# A minibinder for a molybdopterin synthase subunit

The starting design is a 64-residue minibinder that rests helices 1 and 3 against its target, the molybdopterin synthase sulfur carrier subunit of Micromonas pusilla.

Starting design: SKIFKFVIKVLKRLQEGGDKEELKKELEEKYEEFLKEHGDDEESRKVKRFYEIALEIIDDALRN

Target: MPRIKVLYFARAREVTGGLADETHDLPDDECHTDALRLALVAKHPGLESVLRTAVFAVNQEYSDGRVSLSERDEVAVIPPISGG

Backbone model:
């Protein structure tokens, strides 16, 4: 199971109770940003509303659409302040 | 790209307790430089959006 490091900024950090980062294990056959979104909401239900407008940066690069992830990839969750 | 890495580094420094006004100035200077060198293609619009989100986050931190 690939291990993905998730960084929480702004409202995302607040909703997770102050976590700066967290490791999420994803299935080998479902290792991508859409599966990560589901896992994030399953663990932190408050992220559901936050993720609607948040930008994902995969390994410090802008992410759009479904992006494949690999072992030890880093995903930053960056929500806009004004609901975007 | 180097721009997205720079913005992420600024946000990390903000979370680590960096000087908010200094970080804002650094971000604004780079954003202004970017705007002078780039137009409205799709990649540039993504970069502009990313800068603007980061500035919103810093501004919110300065107001609290």
């Amino acid at each position: 199971m690939p291990r993905i490091k998730v960084l929480y900024f702004a409202r995302a950090r607040e909703v997770t109770g102050g976590l700066a980062d967290e490791t999420h294990d994803l299935p080998d056959d479902e290792c991508h940003t859409d599966a990560l979104r589901l896992a994030l909401v399953a663990k932190h239900p408050g992220l559901e509303s936050v993720l609607r407008t948040a930008v994902f940066a995969v390994n410090q690069e802008y992410s759009d659409g479904r992006v494949s992830l690999s072992e030890r990839d880093e995903v930053a969750v960056i929500p806009p302040i004004s609901g975007g | 790209s180097k721009i997205f890495k720079f913005v992420i580094k600024v946000l990390k420094r903000l979370q680590e307790g960096g000087d908010k006004e200094e970080l804002k100035k650094e971000l604004e200077e780079k954003y202004e430089e970017f705007l002078k060198e780039h137009g409205d293609d799709e990649e540039s619009r993504k970069v502009k959006r990313f800068y603007e989100i980061a500035l919103e986050i810093i501004d919110d931190a300065l107001r609290n």

Binder residues L11, F50, I53 and I57 cover a nonpolar surface that includes target F9, V55, I78, P80 and I81, with polar contacts around it. Below, target residues are always marked as such; all others belong to the binder.

Every structure and outcome here is predicted by computer, not measured in an experiment. Each mutant is made from and compared with the baseline, the best design so far.

## Contacts along helices 1 and 3

Problem 1. F4 lies against target Y62, while Q15 touches target F9 and hydrogen-bonds to target R13 and the target Y8 backbone. What do F4M and Q15V do?

Solution. The modelled interface deteriorates sharply, and the binder cannot be placed reliably. Valine cannot form glutamine's side-chain hydrogen bonds and methionine lacks an aromatic ring, so either loss may be responsible.

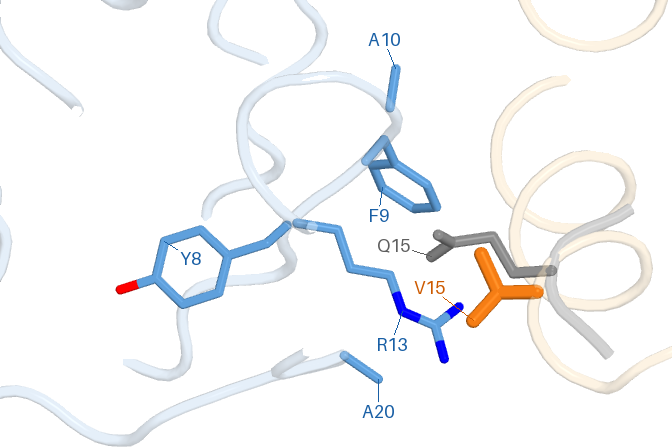
Q15V near target Y8, F9 and R13, with the old side chain gray, the new one orange and target residues blue. Throughout, dashed lines are the polar contacts of just the one model drawn; the text counts only contacts that most of the models share.

Problem 2. K46 touches target Y62 and forms a salt bridge with target D64; R49 grazes target P80 and G84. How does a mutant with K46R and R49A fare?

Solution. Its modelled interface deteriorates. R46 keeps both contacts, but A49 has no lasting partner, and E56 loses its hydrogen bond to the target I81 backbone. Helix 3 may sit less favorably.

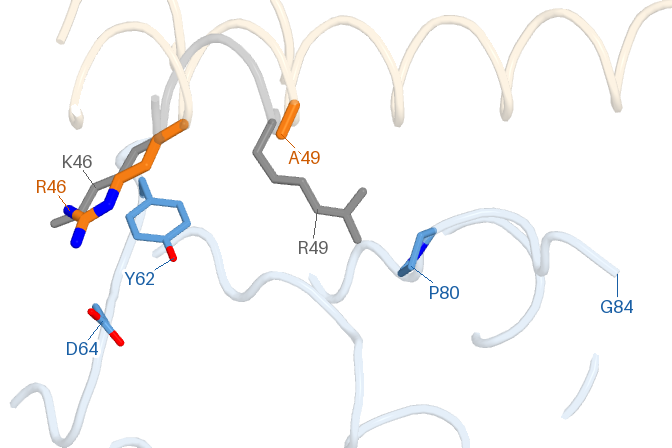
K46R and R49A with target Y62, D64, P80 and G84.

Problem 3. I3 has no regular partner, K5 touches target Q60, and E56 hydrogen-bonds to target S82 and the target I81 backbone. What follows from I3M, K5R and E56G?

Solution. The modelled interface improves, and this mutant becomes the baseline. R5 adds a salt bridge to target E61, and I53 reaches target V55. M3 stays unengaged and G56 only brushes target I81, so the gains apparently outweigh the lost hydrogen bonds.

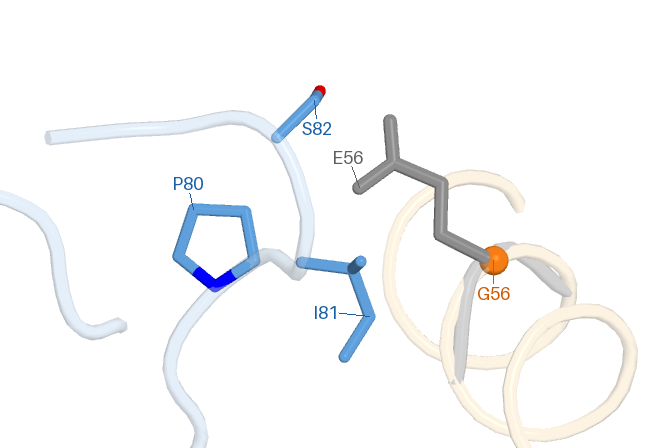
E56G beside target P80, I81 and S82.

## The helix 1 face

Problem 4. I8 rests against target A57 and Q60, whereas K9 makes no lasting contact. What happens with I8V and K9Q?

Solution. Together they improve the modelled interface, and both carry forward. V8 retains only target Q60, which now hydrogen-bonds with Q9 and, backbone to backbone, with R5. K12 gains target L7, though I53 loses target V55. A smaller side chain beside a new amide may let helix 1 settle around target Q60.

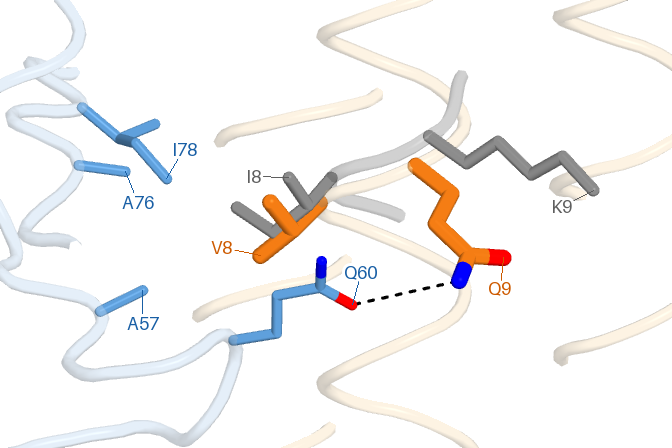
I8V and K9Q with target A57, Q60, A76 and I78.

Problem 5. F4 meets target Y62, K12 touches target L7 and pairs with target E74, and Q15 engages target Y8, F9 and R13. What is the effect of F4L, K12H and Q15L?

Solution. The modelled interface deteriorates greatly. L4 keeps target Y62, H12 meets target Q60 and L15 keeps target F9, but the salt bridge to target E74 and the hydrogen bond to target Y8 disappear. S1 and R5 also lose backbone hydrogen bonds. New packing by V8 and F50 seems unable to replace these polar links.

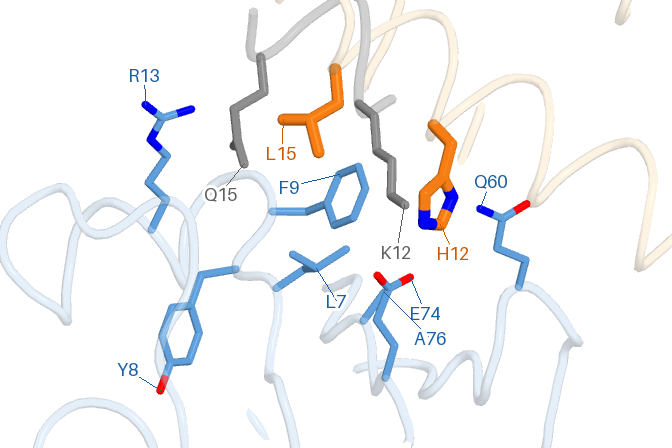
K12H and Q15L with target Y8, F9, Q60 and E74.

Problem 6. R5 engages target Q60 and E61, F4 touches target Y62, and Q15 bonds to the target Y8 backbone. Where do F4H, R5Y and Q15A lead?

Solution. The result is a large deterioration of the modelled interface, with no dependable placement. Removing arginine's charge and glutamine's amide while making position 4 more polar probably loosens several anchors at once.

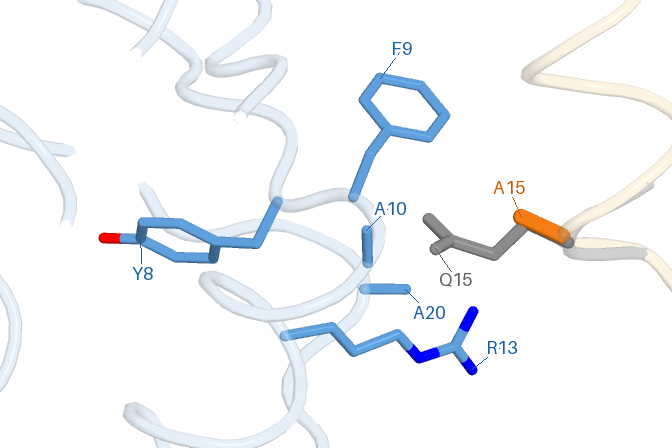
Q15A near target Y8, F9 and R13.

## The nonpolar patch and its borders

Problem 7. S1 makes a backbone hydrogen bond to target E61, F50 covers target V55 and I78, and I53 touches target P80. What do S1N, F50M and I53L bring?

Solution. The modelled interface improves, giving a new baseline. N1 preserves the hydrogen bond, L53 spans target V55, I78 and P80, and M50 and R49 meet target Y62. F4 adds target E61. Leucine may fit the patch better while flexible methionine serves the tyrosine, although no substitution is tested alone.

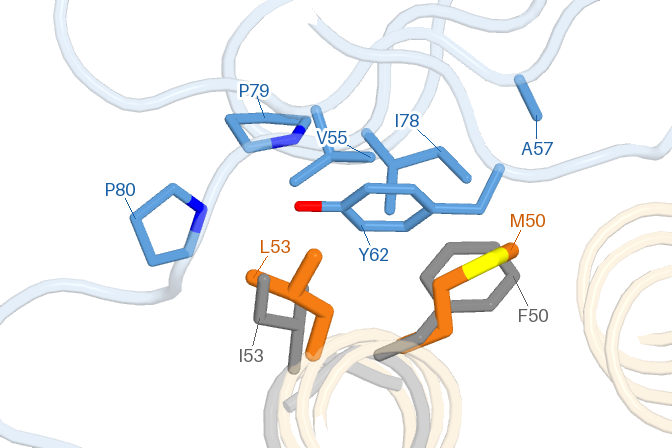
I53L and F50M with target V55, Y62, I78 and P80.

Problem 8. F4 now touches target E61 and Y62, L53 covers target V55, I78 and P80, and G56 skims target I81. How do F4R, L53V and G56I change things?

Solution. The modelled interface deteriorates severely, leaving the binder's position uncertain. Valine may be too short for the patch, isoleucine may crowd target I81, or arginine may substitute poorly for the ring.

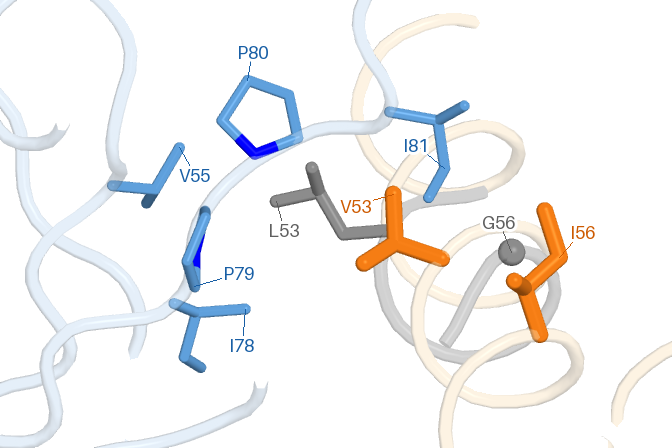
L53V and G56I with target V55, I78, P80 and I81.

Problem 9. K12 forms a salt bridge with target E74, and Q15 hydrogen-bonds to target Y8 and R13. What results from K12S and Q15R?

Solution. This pair makes the modelled interface deteriorate steeply. S12 only grazes target F9. R15 bonds to the backbones of target Y8 and A20 but brings positive charge near target R13. The binder shifts, and Q9 loses its bond to target Q60. Repulsion and the missing salt bridge are both plausible causes.

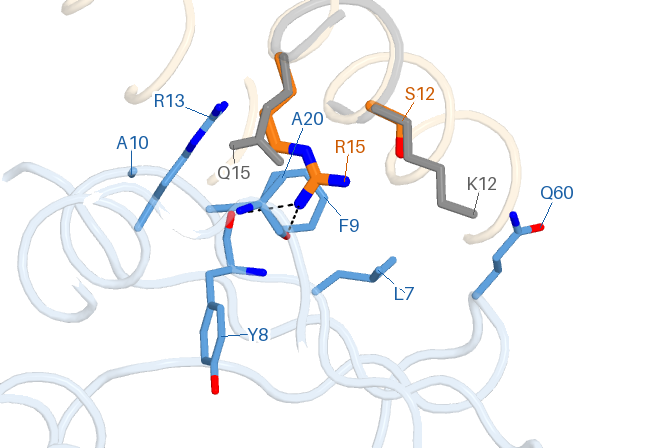
Q15R and K12S with target Y8, F9, R13 and A20.

## The rim and the supporting scaffold

Problem 10. D60 leans on target I81, while V10 and E22 lack consistent target contacts. What comes of V10T, E22A and D60H?

Solution. The modelled interface is essentially unchanged, so the baseline stays. H60 still touches target I81, suggesting that this contact needs no negative charge.

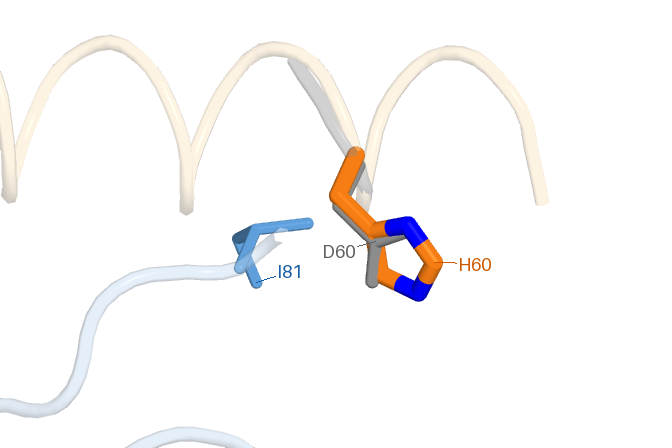
D60H beside target I81.

Problem 11. Neither V10 in helix 1 nor G39 in a loop engages the target. What do V10T and G39P do?

Solution. The modelled interface deteriorates. Neither new residue engages the target, so contacts offer no explanation. V10T was tolerated in the previous combination, which casts suspicion on proline restricting the loop.

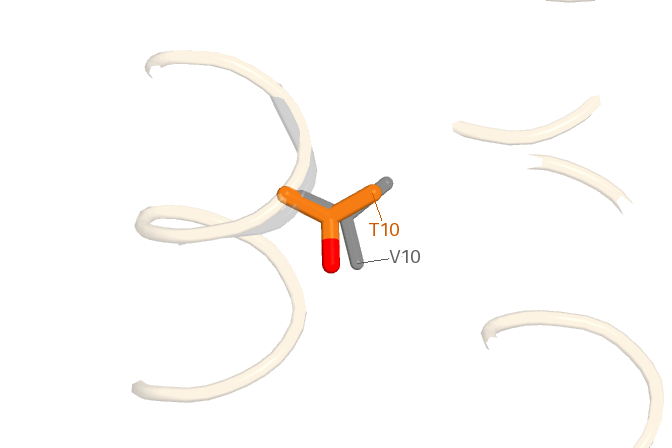
V10T, with no target residue near enough to draw.

Problem 12. K2 and K25 have no regular target partners, and D60 touches target I81. How does the mutant with K2A, K25R and D60H compare?

Solution. The modelled interface holds about level, and the substitutions are not kept. H60 again meets target I81 while the other two remain unengaged, consistent with tolerant positions.

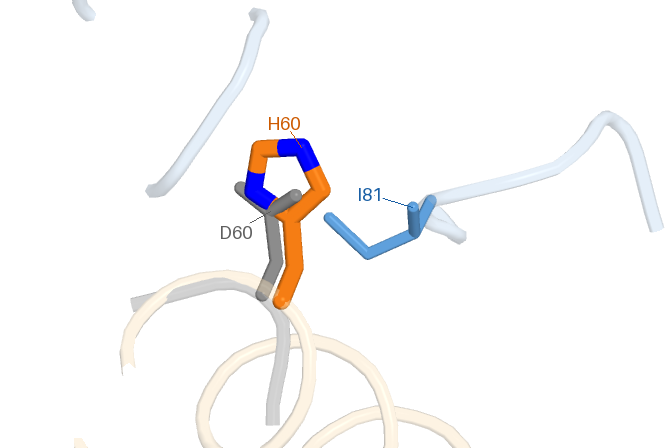
D60H next to target I81.

## The contact helices and their surroundings

Problem 13. K46 touches target Y62, L53 spans target V55, I78 and P80, and R63 brushes target I81. What happens with K46Q, L53F and R63N?

Solution. The modelled interface deteriorates markedly. Q46 keeps target Y62, R49 loses it, and N63 has no stable contact. F53 gains target A10 and P79 but gives up target V55. The larger ring may fit poorly, though removing two positive charges could also matter.

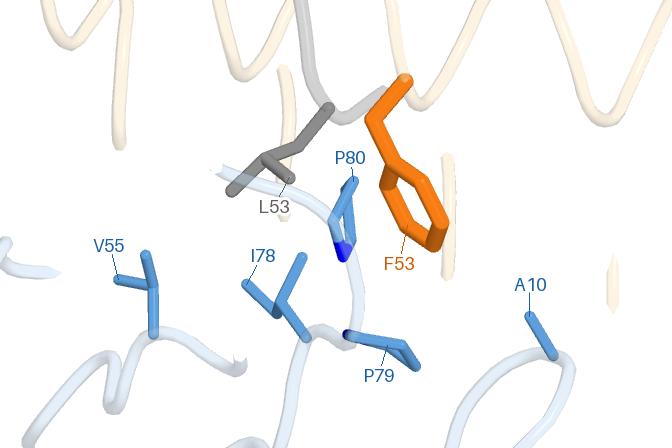
L53F with target A10, V55, I78, P79 and P80.

Problem 14. E22 in helix 2 and V47 in helix 3 make no sustained target contact. What is the effect of E22A and V47A?

Solution. Here the modelled interface deteriorates, with no contact change to explain it. Since E22A appeared in a neutral mutant, V47A may be weakening the binder's own packing.

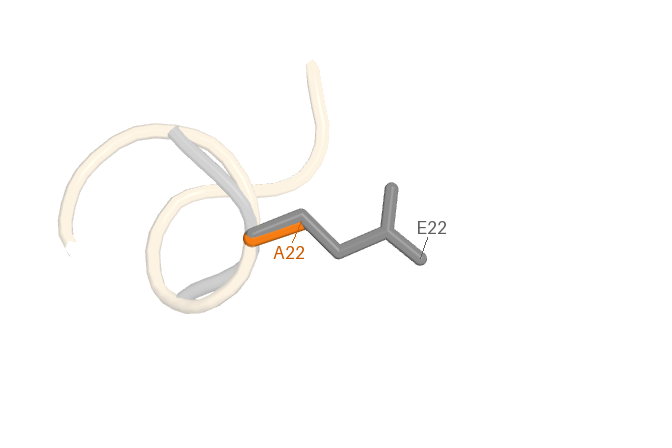
E22A, with no target residue close enough to show.

Problem 15. F4 touches target E61 and Y62, V8 meets target Q60, and L11 lies against target F9 and I78. What follows from F4S, V8L and L11G?

Solution. The modelled interface deteriorates drastically, and no trustworthy arrangement emerges. Losing two large nonpolar side chains probably strips helix 1 of packing, and glycine may also destabilize it.

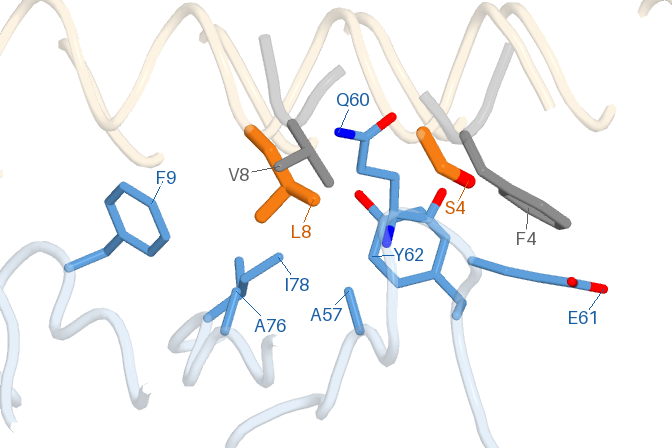
V8L and F4S with target A57, Q60, E61 and Y62.

Problem 16. E42 and L62, both in helix 3, lack persistent target contacts. How do E42P and L62V fare?

Solution. The modelled interface deteriorates. Neither replacement engages the target, but R49 loses target Y62. Proline and valine both favor helices less than the residues they replace, so the effect may be indirect.

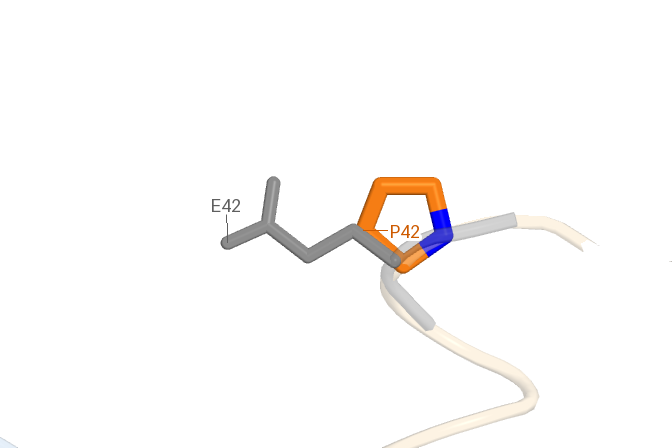
E42P, with no target residue within drawing range.

## What this target wants

The best design is mutant 7, whose confidently modelled interface is greatly improved over the start. It carries S1N, I3M, K5R, I8V, K9Q, F50M, I53L and E56G.

Final design: NKMFRFVVQVLKRLQEGGDKEELKKELEEKYEEFLKEHGDDEESRKVKRMYELALGIIDDALRN

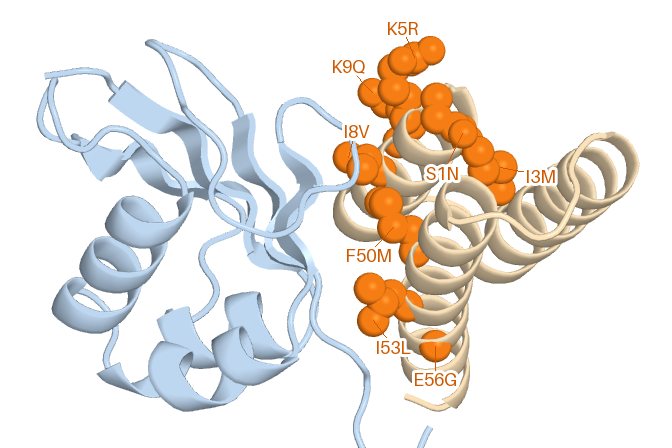
The final complex, with the target pale blue, the binder pale orange and side chains that differ from the start as orange spheres.

On helix 1, the predictions favor aromatic F4 against target Y62, nonpolar L11 against target F9 and I78, and R5, small V8 and polar Q9 around target Q60. They also favor positive K12 opposite target E74 and the neutral amide of Q15 beside target Y8 and R13. Every mutant altering F4 or Q15 fares far worse, though always alongside other substitutions.

On helix 3, they favor medium-sized, nonpolar L53 across target V55, I78 and P80, flexible M50 with K46 and R49 at target Y62, and nonpolar I57, never varied, at target A10 and I81. Position 56 can do without a side chain, and position 60 accepts histidine.

The predictions argue against combinations that remove helix 1's polar links or large nonpolar side chains, put positive charge beside target R13, shrink or enlarge L53, or introduce proline into the scaffold.